Minibinder design against a dihydrodipicolinate synthase family protein

The starting design was a helical minibinder of 91 residues that lay across several loops and helices of a dihydrodipicolinate synthase family protein from Acidobacteriaceae.

Target sequence: MLIDGIHVPLTSPFYRDGRSYLRKLEHNVARYSLTPVAGLVALASEGVELTDEEARESLVSIAEAAAKEKVLVATIERESVYASLRLAEEADTAGFDVLLVRVPRFAWPGDSAATLLHFKTIADNAALPLMLHSQTGRALPVSVLAELAAHPNVLGVYDDELTVERYREIAAAAAHVKREVTVTTVFAPVTRRMLRLESEAGAATFVSAELLTGGTAVAVAPPRPAIKTRTKTVGFQVMGAGRAQGMIALLEAGAAGAMPELAAVMPQGVYEALAAFKDGNPALAAEKQSRLEMPDSLIAELGVAGIKYGCDWNGYYGGVPRLPRVPLDAEARSRVEQALGSLRN

Starting binder: GEDREEIIDDMIQIIVWLIEEGRTDEYLKSKIKSALYNLEDFNKLSSEDKDELVSQILQLIKDARKSGDSDPEDLRDKIVDVINDMISKNS

In silico complex, binder last:
């Protein structure tokens, strides 16, 4: 699986009484699908707050609502291998492409043996490939990343504390990793839902209306052509995560893409900074990134409540956090509105 | 070369698929642009010329679908021509 571009870490909408609000989750996913982001990351912000049934329902709703070309990543954050594999199985059944696995809280970075055992056992037994998540305040050591990079089912890492220096250390330590991945003929990811649709389209029968009528059209849905694929060689795939700050420098160093928390609030603005980099326009890329700095810093300060209010401000649905998370006070809400005011839409 | 023409043919197939999925023109342009980043000559263009070229390519694809006279090779050749014209404009 190719992992690149901008990935959106999805929030979990709730009713005021704390129940999962699946229709608003579907609304958000449908709206993100209209943007040029490459992937959607389920259960990223609030997944640990969900019951197993709610997590399963969320994965199903996301997979049904998302555009088929979007890479679906399921965040797996459970306190045991057993619970992690049960959630991974639900993600596989729902049609997800990749697992994003987090370290259990008891195995805080100082417990390398439990960390390695957790990731290796999931990688050995999961049907889906893994991305590791090196989280803020719980960063995975480069030695752990290097050891896991040897596993054929471990594709790479999303790293919340990625710097250019850390990227170079990871890339050097995983330099031996070379894998062939299936891509579209324009070097974009191929999702499981695209392949399923391809199979269904191959069974459909349809004749061009022009062939039937000698120029008089009959409106019938045309069969979809089979998607041609090719192979691409990739290494250990490194995504900058957490912050949008420094994204362009990381892309310059060789990072495959980014998953900043800010992408949940303003996916188009985050994508446009990446696009300016791809255009070879460093002045525009720097300008686009600088416009993200204030909202990025504020979201990092305010956390999930700030992300959810920013979603509400920008035409998504955030709603209130599930208890015991505290919603923003009026001053914090005003700060979010001010930070986003020039970047709305 | 052959890689350029193959990339353009394959881009056309993907963009047609996205049109049938109901994607907006803005979305389609972003995906055309992403596909064209695989072409060295495209990457040498200014951002403004890239955006103009992408708009012309989308219009060619839409026009070919509308007419129903969609020889895939003819559409590919038209796209190659507008790419070459844009490159020449910047010489």
């Amino acid at each position: 699986m190719l992992i690149d571009g901008i990935h959106v870490p999805l929030t979990s909408p709730f009713y005021r009484d704390g129940r999962s609000y699946l229709r608003k989750l579907e609304h958000n996913v449908a709206r993100y699908s209209l943007t040029p982001v490459a992937g959607l990351v389920a259960l990223a912000s609030e997944g640990v707050e969900l019951t197993d049934e709610e997590a399963r329902e969320s994965l199903v709703s996301i997979a049904e609502a998302a555009a088929k070309e979007k890479v679906l990543v399921a965040t797996i954050e459970r306190e045991s291998v057993y619970a992690s594999l049960r959630l991974a199985e639900e993600a596989d059944t729902a049609g997800f492409d990749v697992l994003l696995v987090r370290v259990p809280r008891f195995a805080w970075p100082g417990d390398s043996a439990a960390t390695l055992l957790h990731f290796k056992t999931i990688a050995d037994n999961a049907a889906l490939p893994l991305m590791l998540h090196s989280q803020t305040g719980r960063a995975l050591p480069v030695s752990v990343l290097a050891e896991l990079a040897a596993h054929p089912n471990v594709l790479g890492v999303y790293d919340d504390e990625l710097t250019v220096e850390r990227y170079r250390e990871i890339a050097a330590a995983a330099a031996h990793v070379k894998r062939e991945v299936t891509v579209t003929t324009v070097f974009a990811p191929v999702t499981r839902r695209m392949l399923r649709l391809e199979s269904e389209a191959g069974a459909a029968t349809f004749v061009s209306a022009e062939l039937l009528t000698g120029g008089t059209a009959v409106a019938v849905a045309p069969p979809r052509p089979a998607i041609k694929t090719r192979t691409k060689t990739v290494g250990f795939q490194v995504m900058g995560a957490g912050r949008a700050q420094g994204m362009i420098a990381l892309l310059e160093a060789g990072a495959a893409g980014a998953m900043p928390e800010l992408a949940a609030v303003m996916p188009q603005g985050v994508y446009e900074a990446l696009a300016a980099f791809k255009d070879g326009n460093p002045a525009l890329a720097a300008e686009k990134q600088s416009r993200l700095e204030m909202p990025d810093s504020l979201i990092a300060e305010l956390g999930v409540a700030g992300i959810k209010y920013g979603c509400d401000w920008n035409g998504y649905y955030g709603g209130v956090p599930r208890l015991p998370r505290v919603p923003l006070d009026a001053e914090a809400r005003s700060r979010v509105e001010q930070a986003l005011g020039s970047l709305r839409n | 070369g052959e890689d350029r023409e193959e990339i353009i043919d394959d881009m056309i197939q993907i963009i047609v698929w996205l049109i049938e999925e109901g994607r907006t023109d803005e979305y389609l342009k972003s995906k055309i642009k992403s596909a064209l980043y695989n072409l060295e000559d495209f990457n040498k263009l200014s951002s403004e010329d890239k955006d103009e070229l992408v708009s012309q390519i989308l219009q060619l694809i839409k026009d070919a679908r509308k007419s129903g006279d969609s020889d895939p090779e003819d559409l590919r050749d038209k796209i190659v021509d507008v790419i070459n014209d844009m490159i020449s404009k910047n010489s």

Binder helix 1 ran past target T184, T185 and the stretch from R224 to R230, ending near target K68 and E69. Helix 2 reached from target L34 and P36 to K278 and D279, where helix 4 added polar contacts. All structures and outcomes here were computed predictions, not laboratory measurements. Each round made replacements in the incumbent, the best design so far, and was judged against it.

Round 1. S30→A removed the hydroxyl from a helix 2 serine resting against target P36 and Y271. Our model estimated that binding was essentially unchanged, and the incumbent stayed. Alanine touched the same residues, so the hydroxyl probably contributed little.

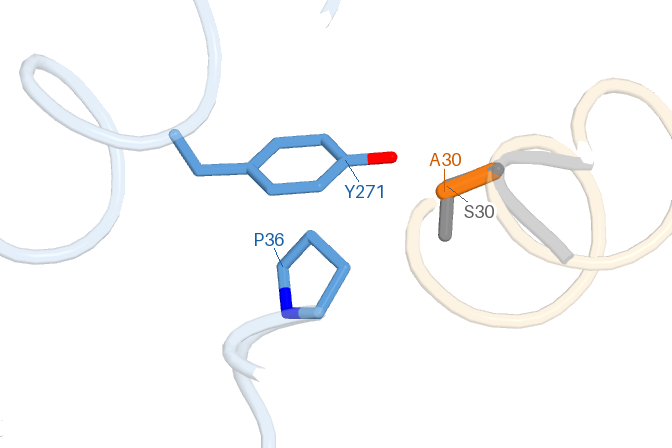
S30→A beside target P36 and Y271, with the old side chain gray, the new one orange and the target's residues blue. Dashes in these pictures mark polar contacts in a single prediction; the description keeps to bonds found in a majority of the models.

Round 2. Y37→W changed a helix 2 tyrosine that lay against target K278 and D279 and hydrogen-bonded to the latter. The variant was predicted to outperform the incumbent by a wide margin and took its place. Tryptophan preserved those contacts and also reached target A275, suggesting that its larger ring covered this target helix more fully. Elsewhere, binder R23 met target A67, and binder E26 no longer sat near the like charge of target E272.

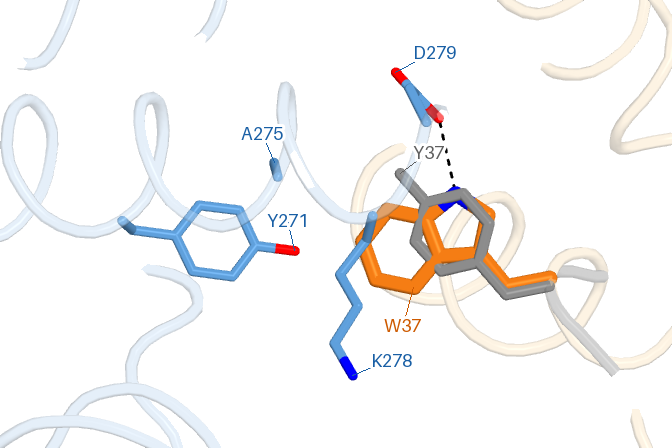
Y37→W beside target Y271, A275, K278 and D279.

Round 3. E2→L replaced a glutamate in the binder's N-terminal loop that had no lasting contact with the target. Our model suggested that this enhanced recognition, and it was carried forward. Leucine settled against target F187 and R230, probably extending the interface with nonpolar surface.

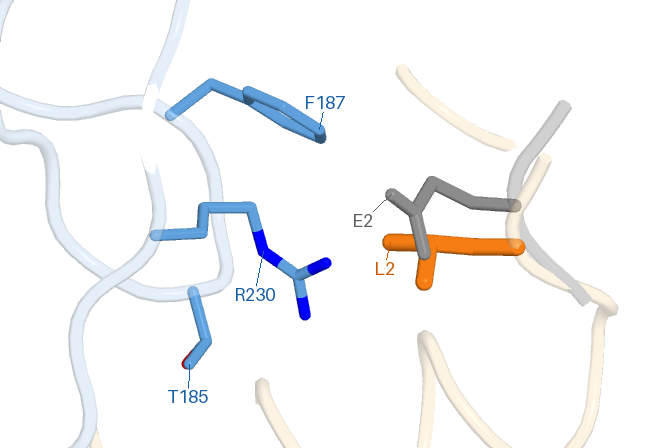
E2→L beside target T185, F187 and R230.

Round 4. I14→Y put an aromatic ring on helix 1, where isoleucine had touched target T184. For this binder, the replacement was predicted to help binding, and it joined the incumbent. Tyrosine kept that contact and added target V186 and I227, apparently bridging two segments that isoleucine could not span. Binder K31 also came to rest on target P36.

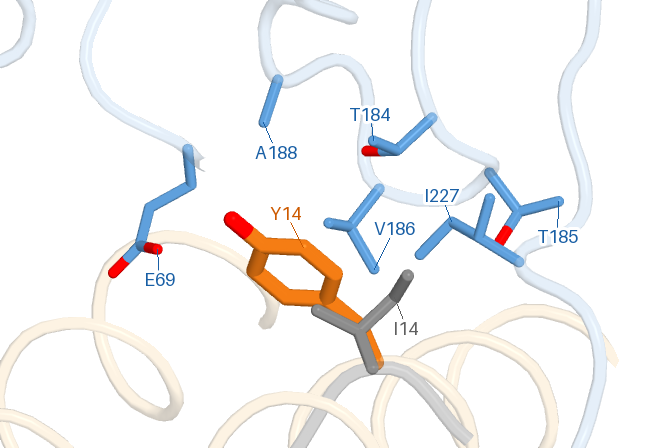
I14→Y among target T184, V186, I227 and their neighbors.

Round 5. D10→E lengthened a helix 1 aspartate that sat against target T185 and formed a salt bridge with target R230. Our model estimated that binding diminished sharply, and the replacement was dropped. Glutamate hydrogen-bonded to target T185 but lost the salt bridge, while binder Y14 lost target I227. With the charge unchanged, the extra length was the likely problem.

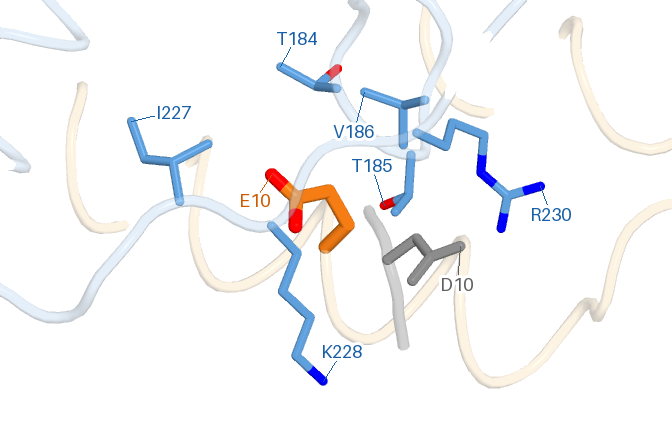
D10→E near target T185, I227, K228 and R230.

Round 6. E21→A shortened a helix 1 glutamate that formed salt bridges with target K68 and R224. The variant was predicted to fall far below the incumbent and was discarded. Alanine only grazed target R224, and binder R23 left target A67. This basic patch appeared to need an acidic partner.

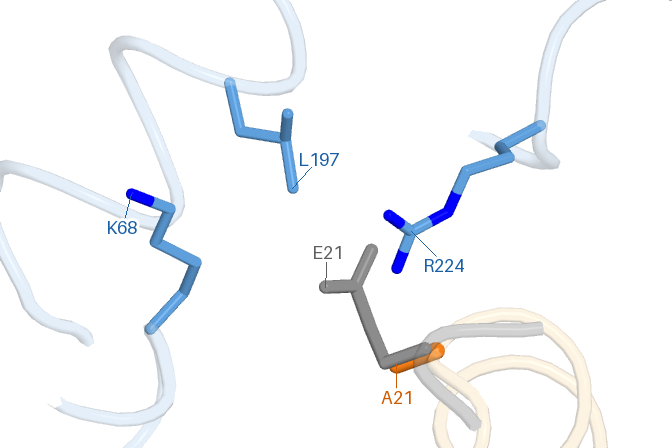
E21→A beside target K68, L197 and R224.

Round 7. S30→P/W37→R altered helix 2, where serine touched target P36 and tryptophan covered target A275, K278 and D279. Our model suggested that the pair hindered recognition, so neither was kept. Proline merely brushed target Y271. Arginine held target K278 and paired with D279 but missed A275, and binder K50 lost its own salt bridge to target D279. Proline may have strained the helix, or losing the ring may have mattered; the effects were not separated.

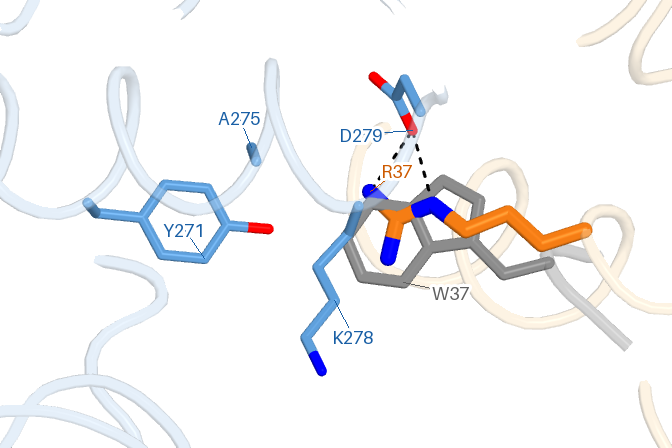
W37→R beside target Y271, A275, K278 and D279.

Round 8. Q13→R/K31→R replaced a helix 1 glutamine lying against target K228 and a helix 2 lysine that hydrogen-bonded to the target P36 backbone, near the like charge of target K70. The pair was predicted to be roughly binding-neutral and was not adopted. Binder R13 added target P225 and a hydrogen bond to the A226 backbone, while binder R31 switched to target Y271. Gains and losses may have balanced.

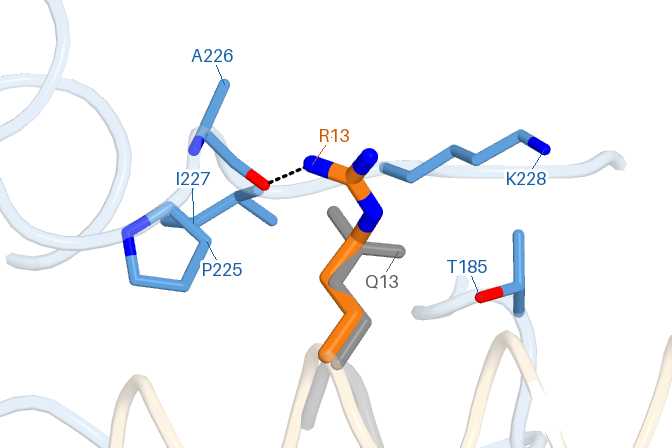
Q13→R along target P225, A226, I227 and K228.

Round 9. L18→F enlarged a helix 1 leucine that leaned on target E69. Our model estimated that this diminished binding, and leucine stayed. Phenylalanine still met target E69, but the binder shifted, separating its D10, Q13 and Y14 from target R230, K228 and I227, respectively. New polar contacts formed elsewhere, yet the ring seemed too bulky for the original fit.

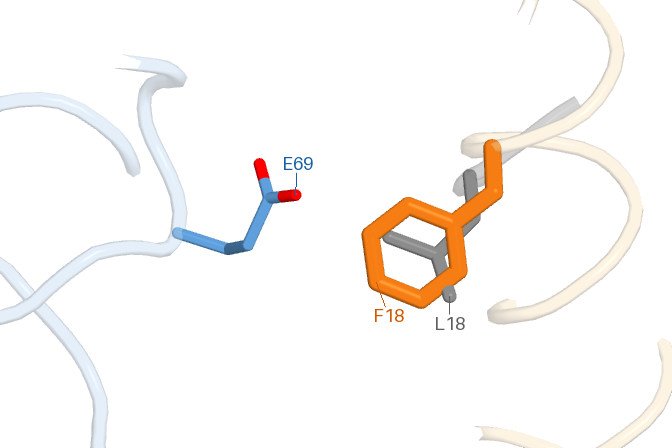
L18→F beside target E69.

Round 10. E6→Q removed the charge from a helix 1 glutamate at the fringe of target R230. The variant was predicted to perform like the incumbent, which remained. Glutamine made no persistent contact, consistent with a position of little importance.

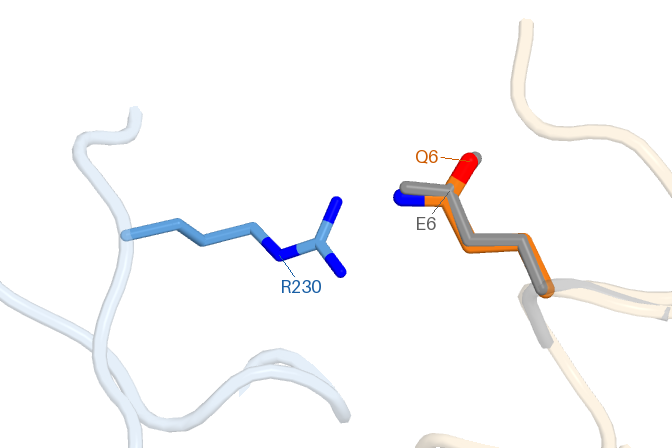
E6→Q near target R230.

Round 11. Y27→N replaced a helix 2 tyrosine that nestled against target T35, P36 and K70 and hydrogen-bonded to target E69 and K70. Our model suggested that this severely hindered recognition, and it was set aside. Asparagine touched target L34 and bonded to the T35 backbone, but lost tyrosine's hydrogen bonds. It probably lacked the reach and surface to engage both target loops.

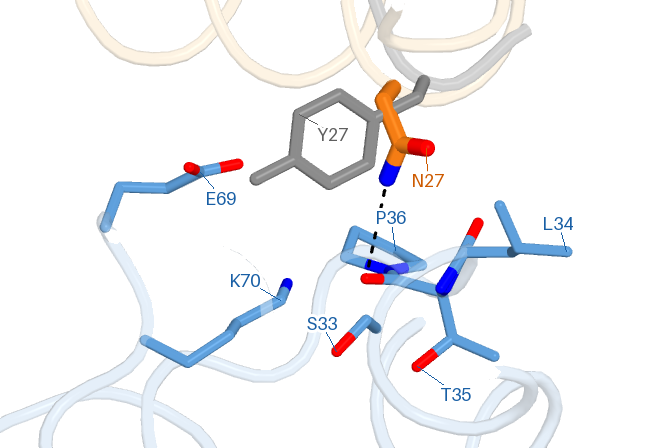
Y27→N among target L34, T35, P36, E69 and K70.

Round 12. D10→G/Q13→H changed the helix 1 aspartate that contacted target T185 and R230 and the glutamine beside target K228. The variant was predicted to outperform the incumbent, and both replacements were carried forward. Glycine gave up the salt bridge, but its backbone hydrogen-bonded to target T185. Histidine lay against target I227 and K228 and bonded to the K228 backbone. A closer fit of the helix may explain the gain, though neither replacement was tested alone.

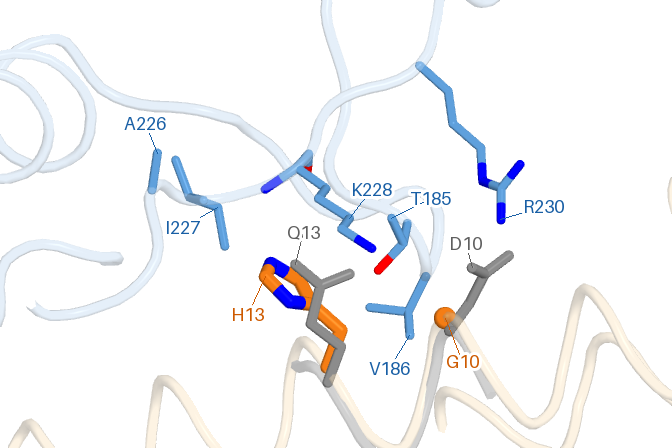
D10→G/Q13→H near target T185, I227, K228 and R230.

Round 13. S30→A/I61→L changed the serine beside target P36 and a helix 4 isoleucine with no regular target contact. Our model estimated that binding hardly changed, and neither was retained. Alanine still touched target P36 and leucine stayed off the interface, which probably explained the similarity.

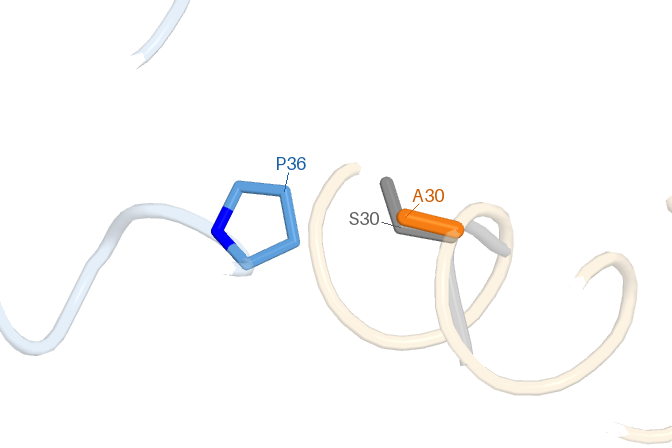
S30→A beside target P36.

Round 14. R23→W/K31→V replaced a loop arginine that touched target A67 and formed a salt bridge with target E69, along with the lysine at target P36. The pair was predicted to hinder binding greatly and was dropped. Tryptophan spread over target S33, L34, A67 and E69, with a hydrogen bond in place of the salt bridge, while valine had no stable contact. Binder W17 and S30 lost target E69 and P36, respectively. The added surface apparently could not offset these losses.

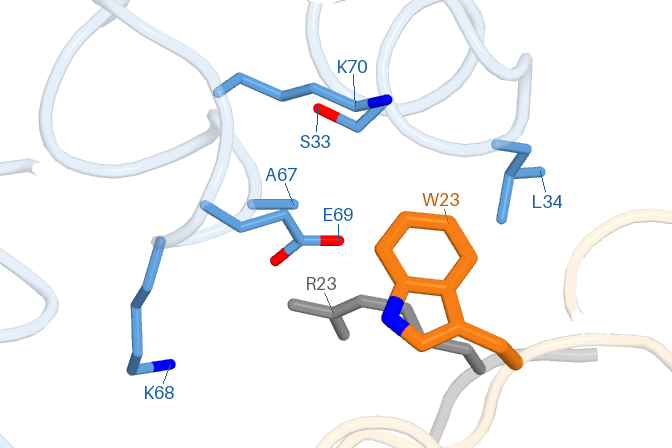
R23→W among target S33, L34, A67 and E69.

Round 15. L18→I moved the branch point of the side chain resting on target E69. Our model suggested that this hindered recognition, so the incumbent stood. Isoleucine scarcely reached target E69, and binder W17 and R23 lost their packing against target E69 and A67, respectively. Together with round 9, this implied a preference for leucine's particular shape.

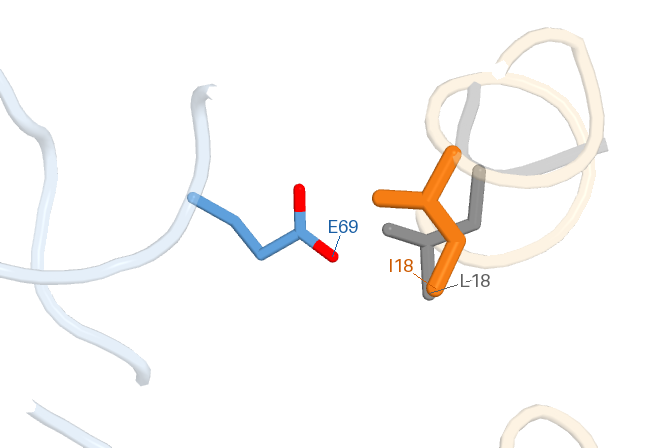
L18→I beside target E69.

Round 16. K31→I replaced the lysine that bonded to the target P36 backbone near target K70. The replacement was predicted to be about binding-neutral and was not kept. Isoleucine made no lasting contact, so relief of charge repulsion may have offset the lost bond. That tolerance pointed to R23→W as the likelier cause in round 14, although valine itself was never tested alone.

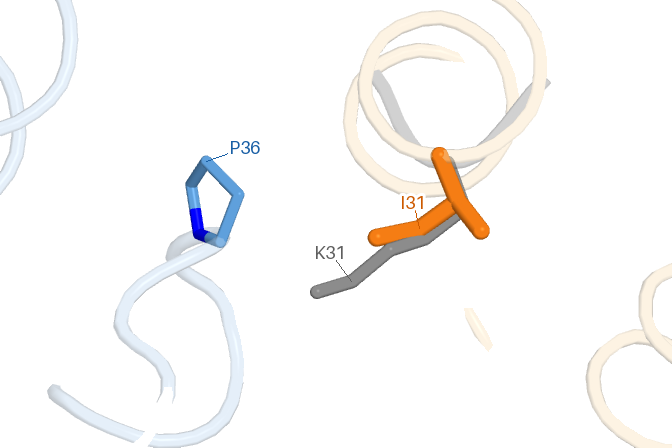
K31→I beside target P36.

The best design overall carried E2→L/D10→G/Q13→H/I14→Y/Y37→W. It was predicted to bind far better than the start, and its interface was modelled with confidence.

Final binder: GLDREEIIDGMIHYIVWLIEEGRTDEYLKSKIKSALWNLEDFNKLSSEDKDELVSQILQLIKDARKSGDSDPEDLRDKIVDVINDMISKNS

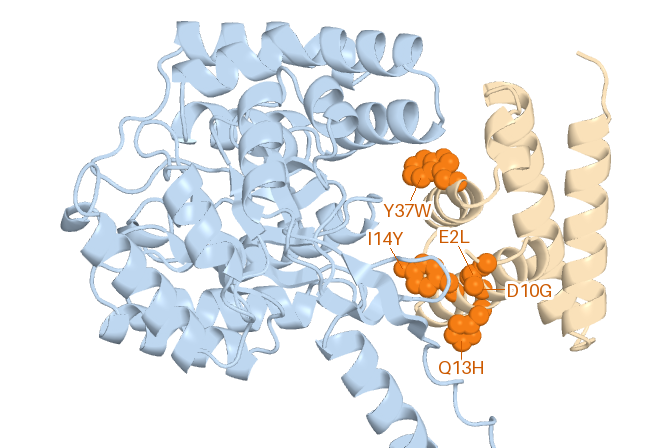
The final complex, with the target pale blue, the binder pale orange and the side chains that differ from the start as orange spheres.

The predictions favored large aromatic side chains at the binder's main packing sites: W37 on target A275, K278 and D279, Y14 across target T184, V186 and I227, and Y27 between the target's P36 and K70 loops. They also favored leucine at position 2, against target F187 and R230, and at 18, against target E69. Charge pairing appeared important for binder E21 with target K68 and R224 and, less certainly, for binder R23 with target E69. Binder G10 and H13 were favored as a pair, beside target T185 and K228. Binder W17 contacted target E69, M194 and I227 but was never varied.

Binder positions 6, 30 and 31 tolerated glutamine, alanine and isoleucine, respectively, without predicted gain. The predictions argued against glutamate at 10, phenylalanine or isoleucine at 18, and short neutral side chains at 21 or 27, as well as the combinations S30→P/W37→R and R23→W/K31→V.